# Minibinder against a DUF2470 domain-containing protein from Sinimarinibacterium flocculans

Target: MNTRAGDASGASIEELCAALCTRWGAGHTPATTSTGGLQLRTPDQGLIDVQVHGDELALSAAHWPTVNEHGFKRSFSRTLTARVNATRDVDVIARDLERRLLRPYATALQEARRQAAEYRRLIADICAVLDRVGLDAADRHVLGRRLQAHKPHGALDHNGTRLPTTSVTTVAVREDDSAVGAVEVRGLSLAEVEAVHGFVSELTARRRPVLRLAS

Starting binder: SGVHRFYFEVFIDALRNEGVDPAVLDQLRRMFEELMRRTGGRPTYEEFKRLMERLYEIVKKYFIRRGDPDVDQLIEQLKALVDKLLDNVKKALQ

In silico complex, binder last:
Amino acid sequence: MNTRAGDASGASIEELCAALCTRWGAGHTPATTSTGGLQLRTPDQGLIDVQVHGDELALSAAHWPTVNEHGFKRSFSRTLTARVNATRDVDVIARDLERRLLRPYATALQEARRQAAEYRRLIADICAVLDRVGLDAADRHVLGRRLQAHKPHGALDHNGTRLPTTSVTTVAVREDDSAVGAVEVRGLSLAEVEAVHGFVSELTARRRPVLRLAS
Amino acid sequence: SGVHRFYFEVFIDALRNEGVDPAVLDQLRRMFEELMRRTGGRPTYEEFKRLMERLYEIVKKYFIRRGDPDVDQLIEQLKALVDKLLDNVKKALQ
């Protein structure tokens, strides 16, 4: 079948998108945005935006996982685009896009979802650690890639003496999605300063890196 | 007095870690120190709240002019930071 791909007519472009989805097979369907823009659905719930510029179609991967939890927000998007001449034979366009766009998108989307799941676990682990040490959500905040938690004053003992406190705790998510923490402790006696240094020396003597939360 | 300075320093540290221009941080610090001087180190909650709202607007404008791709997210986080710091100061002063 030598059907020329669409011209400036909207109906012609919709017919081309349907024909491409037929060639690609099950799970590929035409779609529209809320504003009437053209999209293509993929079997793994991906979306591809379709824009028409004269005789050229510009297609771009449009759906990527996002994490928005505990004050952290991150999109795992990639730039993945292809341009084709819409006047070419539809079978040729379909094979070209499968190689240049669909297969790379499926692979990248799977990897992005893996990365998003790992990031979600990391954030949950960070928050669980803070919860276990009594630094709940009211005492913490996120800006950029950093979470900070605060306790300005230690509790009072039964004699009214102020106990030491972890006055500021910071956890940063690095670009490699590892977590690095810092803790400021205030109100230590001299003996307690020595004890804290001894504990840190013990940690370093184990010759383990700071535990990376679920990579 | 100590509570106001503690949470102001938390605010400054968060901004520094986000790469805010040192000149902007210096401006914010001068505004805080003037409030502390004027109030003898004991601002009311309302005086501190008014200062933090002014600091928020300065930093918000700075993020917008810097043109970050995620500026709307940063502004949401900045607002949440200021609100939490104010809540913590209010509780500490009651």

All structures and all effects of sequence changes described here are computed predictions, not measurements.

## The helix 1 and helix 4 contacts

The first mutant swaps Phe6Tyr and Gln73Met in the binder. Phe6, in helix 1, lies against target His150, Pro152, Ser167, Val168 and Arg186, and Gln73, in helix 4, against target Lys73. For this variant, the predicted affinity improves, and it becomes the reference, the design on which further swaps are made. Tyr6 keeps Pro152 and hydrogen-bonds to the backbone of target Lys151, while Met73 stretches along target Lys73, Arg74 and Ser75. Either gain could outweigh the lost contacts, which include the hydrogen bond from binder Asp13 to target Gln148.

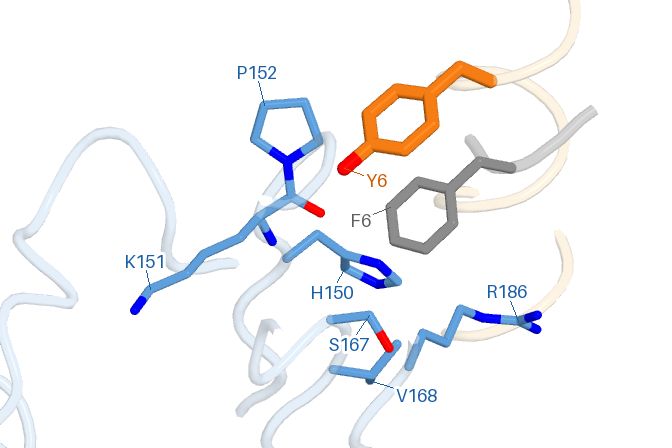
Phe6Tyr near target His150, Lys151 and Pro152, with the old side chain gray, the new one orange and target residues blue. Dashes in these pictures mark polar contacts in a single prediction; the description keeps to bonds found in a majority of the models.

Next come Asp70Asn, at a loop residue that grazes target Ser75, and Met73Trp, at the residue covering target Lys73 to Ser75. Their effect on binding: probable impairment, so the reference stays. Asn70 has no lasting contact, Trp73 covers the same residues as methionine, and binder Glu76 loses its packing against target Lys73. The rigid ring may fit less well, though the lost charge at 70 could also matter.

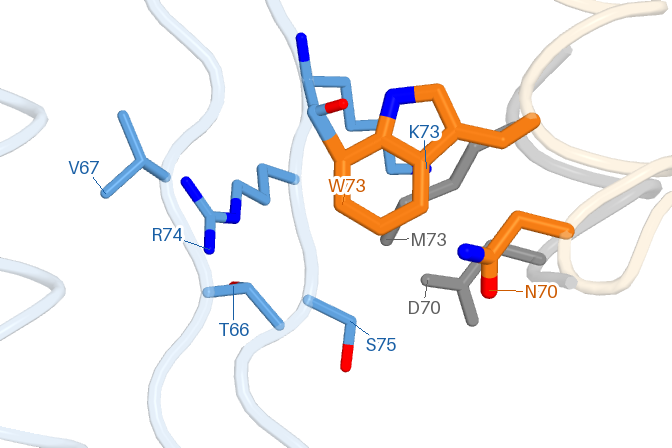
Met73Trp and Asp70Asn beside target Lys73, Arg74 and Ser75.

## Around target Leu143 and Gln148

Binder Leu15 and Leu78 only brush target Leu143, while Glu18 rests on it and forms a salt bridge with target Arg146. Consider Leu15Ile, Glu18His and Leu78Tyr, which together are predicted to worsen binding greatly. No reliable bound structure emerges, and the mutant is dropped. Histidine would give up the charge pairing, and the leucine swaps may disturb the binder's own packing.

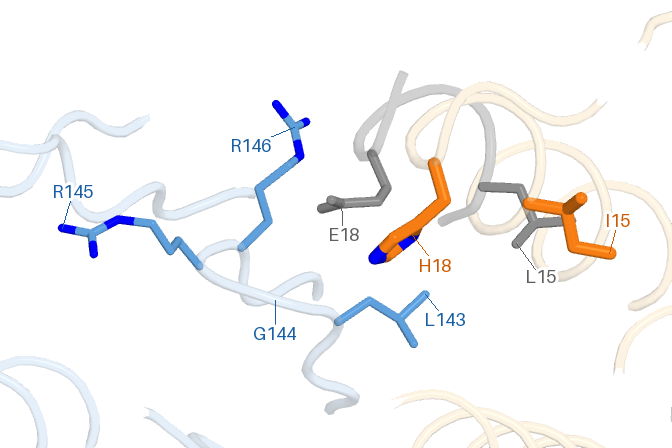
Glu18His and Leu15Ile near target Leu143 and Arg146.

Ala14Val enlarges a helix 1 residue that hardly reaches target Leu143 and Gln148. Predicted affinity for the target: improved, making this the reference. Val14 packs against both, its backbone hydrogen-bonds to Gln148, and binder Phe63 now meets Leu143 too. The extra methyl groups probably fill a gap beside this hydrophobic side chain.

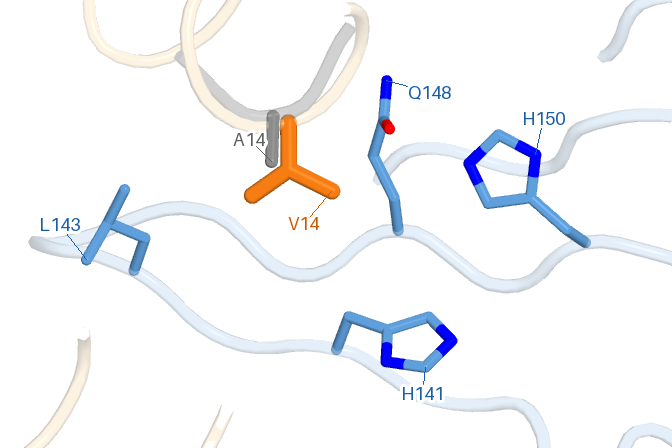
Ala14Val among target His141, Leu143, Gln148 and His150.

Val10Arg replaces a residue lying against target His150, and Ala23Arg changes a helix 2 position with no regular target contact. Due to this pair, the modelled interaction is undermined, and neither swap is kept. Arg10 retains the packing and adds a hydrogen bond to His150, while Arg23 stays clear of the target. These contacts do not explain the decline.

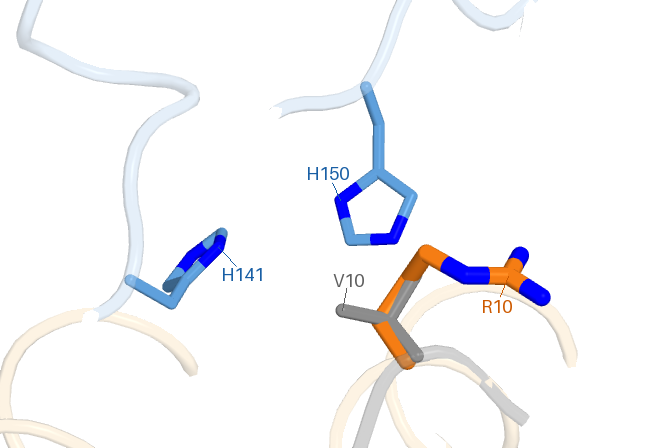
Val10Arg beside target His141 and His150.

The next mutant combines Asp13Ser, Ile64Glu and Asn88Leu. Asp13 skims target Gln148 and His150, Ile64 lies off the interface, and Asn88 skims target Ala138 and His141. For this variant, the computed affinity improves, and all three swaps enter the reference. Ser13 hydrogen-bonds to Gln148, and binder Asn17 and Lys84 gain packing against target Gln148 and Ala138, respectively. Glu64 still makes no steady contact and Leu88 remains peripheral, so the serine is a plausible but unproven cause.

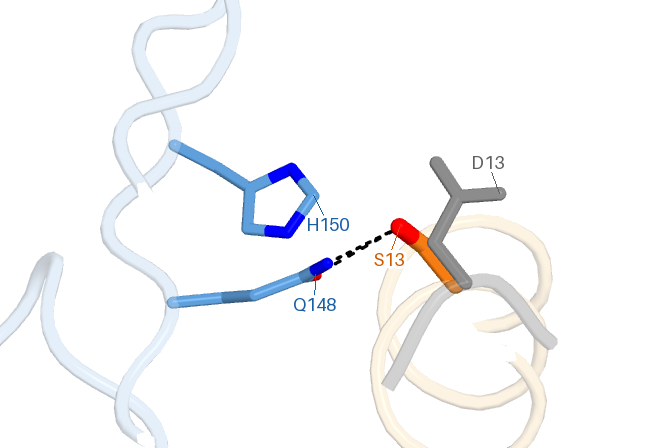
Asp13Ser beside target Gln148 and His150.

Met73Gln restores the starting residue opposite target Lys73 to Ser75, and Leu74Lys replaces a leucine resting on target Leu143. Their effect on binding: probable impairment, leaving the reference unchanged. Gln73 reaches only Lys73, and Lys74 merely grazes target Leu143 and Gly144. Both give up nonpolar contact, which likely accounts for the loss.

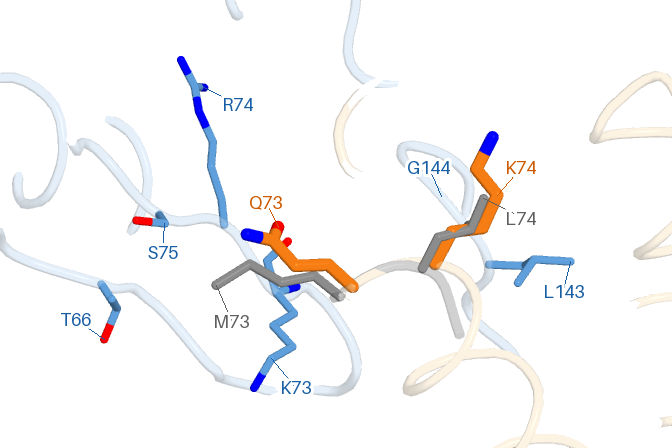
Met73Gln and Leu74Lys facing target Lys73, Arg74, Ser75 and Leu143.

## Around target Asp139 and His141

In the reference, binder Val10 lies against target His141 and His150, and Leu81 against His141. Consider Val10Arg with Leu81Asn, a pairing expected to improve binding, which becomes the reference. Arg10 forms a salt bridge with target Asp139 and a hydrogen bond to His141, while Asn81 hydrogen-bonds to His141 and the backbone of target Val142. The earlier Arg10 mutant lacked this salt bridge, so arginine's value seems to depend on its surroundings. Asn81 may also contribute in its own right.

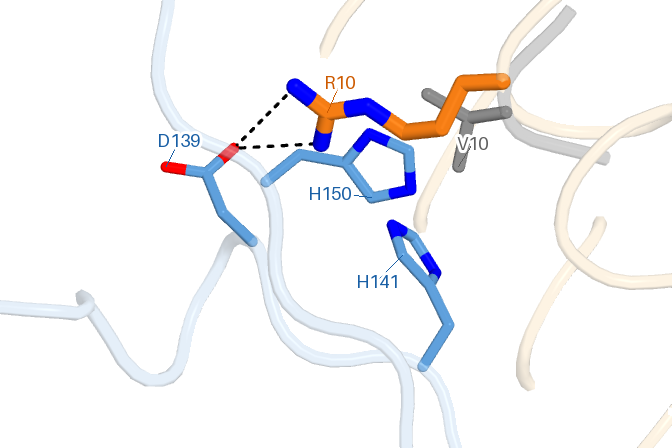
Val10Arg with target Asp139, His141 and His150.

Val14Glu, Gln77Asn and Lys84Ser come together. Val14 nestles among target His141, Leu143 and Gln148. Gln77 hydrogen-bonds to the target backbone at Gly71 and Gly144, and Lys84 does so at Ala137 and Arg140. Predicted affinity: much worse, so the reference stands. There is no dependable model of the complex. Glutamate would bury a charge beside Leu143, and the shorter side chains may fall short of their backbone partners.

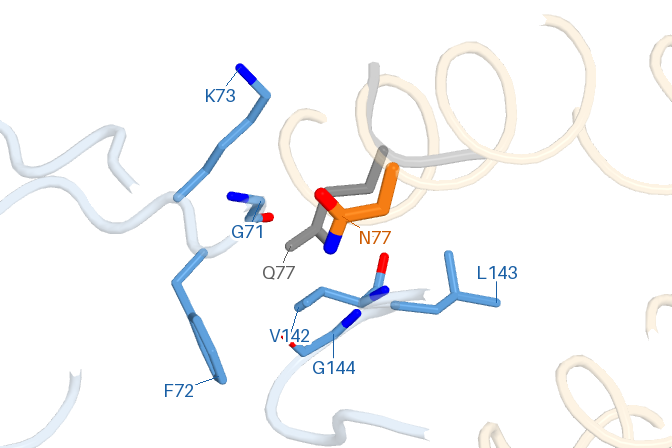
Gln77Asn, laid onto the earlier design's pose, near target Gly71, Lys73, Leu143 and Gly144.

Arg10Lys, Ser13Thr and Leu74Glu alter the residues that, respectively, pair with target Asp139, hydrogen-bond to target Gln148 and rest on target Leu143. Due to these swaps, the predicted interaction is severely undermined, and they are discarded. The binder finds no convincing placement. Glu74 is a suspect, since a charge there also featured in the Leu74Lys mutant, but lysine and threonine may miss the hydrogen-bond geometry despite being conservative replacements.

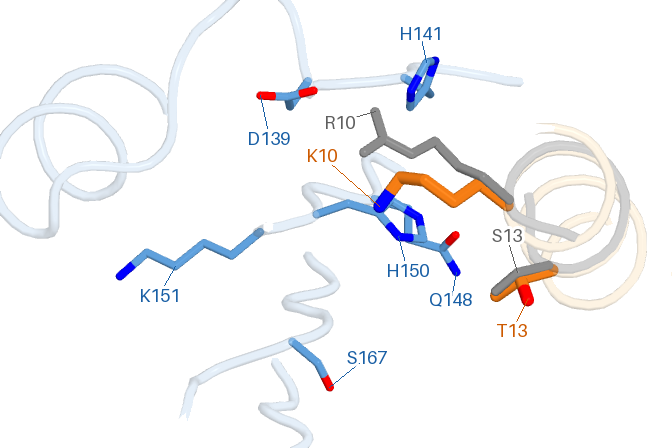
Arg10Lys and Ser13Thr, laid onto the earlier design's pose, near target Asp139, His141, Gln148 and His150.

Arg10Glu alone reverses the charge of the residue contacting target Asp139, His141 and His150. For this variant, the predicted affinity declines steeply, and the reference keeps arginine. Glu10 still touches both histidines but loses Asp139, and binder Asn81 and Leu85 lose their hold on His141. Replacing attraction to Asp139 with repulsion probably unsettles the whole patch.

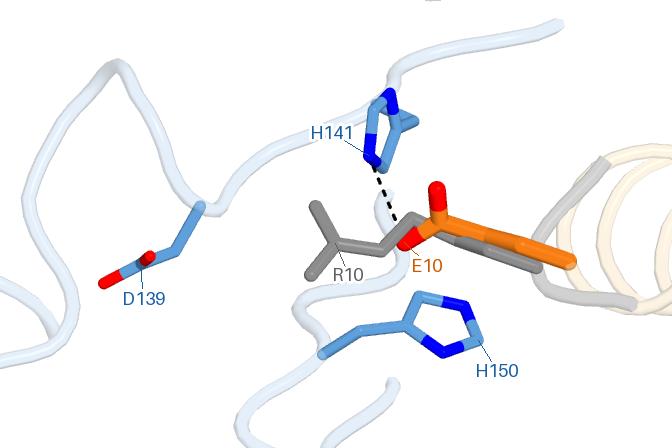
Arg10Glu opposite target Asp139, His141 and His150.

## The Leu143 patch and the interface rim

Leu78Lys changes a helix 4 residue that only brushes target Leu143. Its effect on binding: probable severe impairment, and Leu78 stays. No trustworthy complex is predicted. So light a contact hardly explains this, and the leucine may instead support the binder's core, which would also fit the outcome of the mutant containing Leu78Tyr.

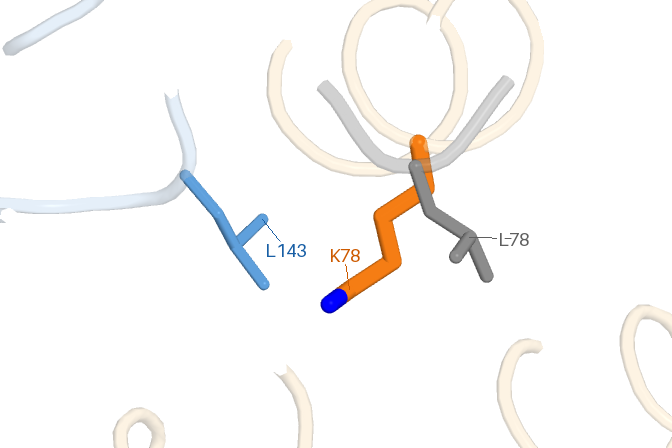
Leu78Lys near target Leu143.

Binder Phe63, in helix 3, sits on target Leu143, Glu76 forms a salt bridge with target Lys73, and Gln77 bonds to the backbone of target Gly71 and Gly144. Consider Phe63Tyr, Glu76Arg and Gln77Arg, which together are expected to weaken binding greatly. They yield no credible bound structure and are not kept. The arginines would bring positive charge near Lys73, and the tyrosine a hydroxyl near Leu143, but their effects cannot be separated.

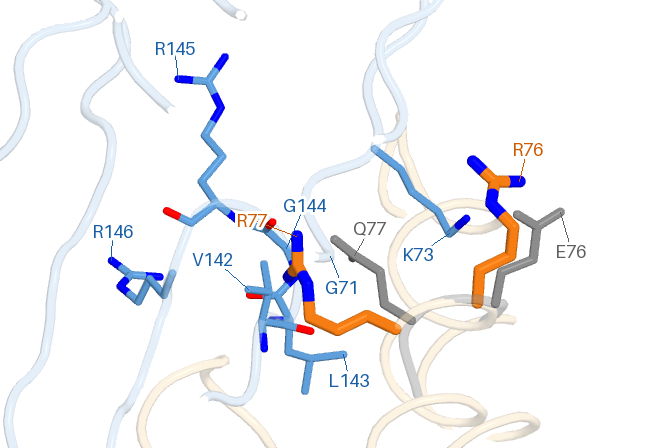
Gln77Arg and Glu76Arg, laid onto the earlier design's pose, near target Gly71, Lys73 and Gly144.

Val14Met lengthens the residue amid target His141, Leu143 and Gln148, and Leu88Lys replaces one skimming target Ala138 and Asp139. Predicted affinity: much worse, so the reference holds. Met14 retains only Leu143. Lys88 forms a salt bridge with Asp139, while binder Arg10 loses its own, along with its packing on His141. Methionine may be too long for the site, or lysine may compete with Arg10.

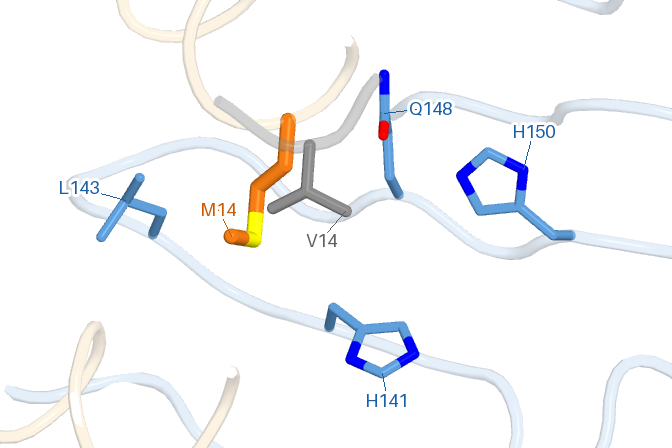
Val14Met among target His141, Leu143, Gln148 and His150.

Leu85Val shortens a helix 4 residue lying against target His141. With this swap, the modelled interaction is essentially undisturbed, and the reference retains leucine. Val85 scarcely reaches His141, and binder Asn81 also loses its packing there. This packing appears to contribute little.

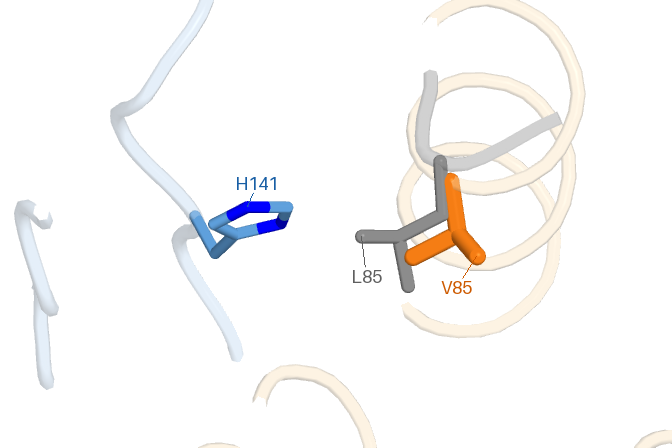
Leu85Val beside target His141.

Phe63His and Leu88His replace, respectively, a ring resting on target Leu143 and a side chain grazing target Ala138 and Asp139. For this variant, the computed affinity declines sharply, and it is set aside. Its placement on the target is unresolved. A more polar ring may suit Leu143 poorly, as suspected for Phe63Tyr, though His88 could be responsible too.

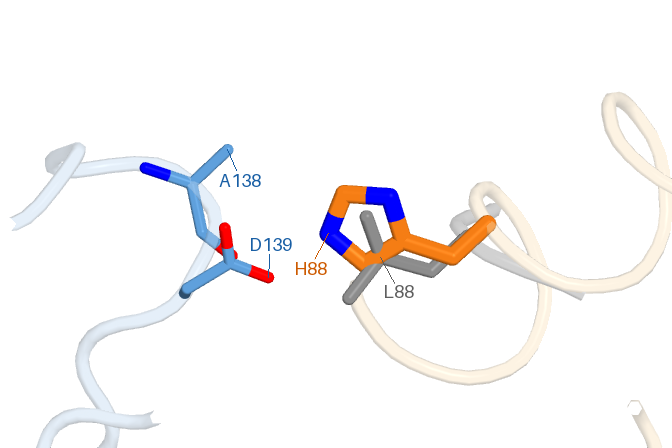
Leu88His, laid onto the earlier design's pose, near target Ala138 and Asp139.

## The whole interface

The best design is the reference established by Val10Arg with Leu81Asn, and it also carries Phe6Tyr, Asp13Ser, Ala14Val, Ile64Glu, Gln73Met and Asn88Leu. It is predicted to bind far better than the start, with a confidently modelled interface.

Final binder: SGVHRYYFERFISVLRNEGVDPAVLDQLRRMFEELMRRTGGRPTYEEFKRLMERLYEIVKKYFERRGDPDVDMLIEQLKANVDKLLDLVKKALQ

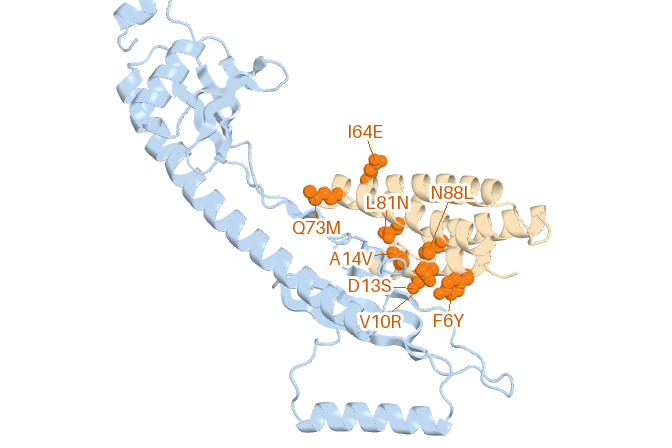
The final complex, with the target pale blue, the binder pale orange and side chains that differ from the start as orange spheres.

The predictions favor nonpolar cover for target Leu143: a compact valine at binder position 14, supported by Phe63 and Leu74, with Leu78 retained behind them. They also favor arginine at 10 when it can reach target Asp139, alongside Asn81 bonding to target His141.

Around these, the favored design uses Tyr6, Gln77 and Lys84 to hydrogen-bond to the target backbone, and Ser13 to reach target Gln148. Binder Glu18 and Glu76 pair with target Arg146 and Lys73, and flexible Met73 lies along the target's Lys73 to Ser75 strand. These preferences are less certain, since each was changed only alongside other swaps. Position 85 tolerates the smaller valine.

The clearest things to avoid are glutamate at 10 and lysine at 78, each strongly disfavored on its own. Combined swaps also argue against charged or more polar side chains at 14, 63 and 74, and against a lysine at 88 that could draw target Asp139 away from binder Arg10.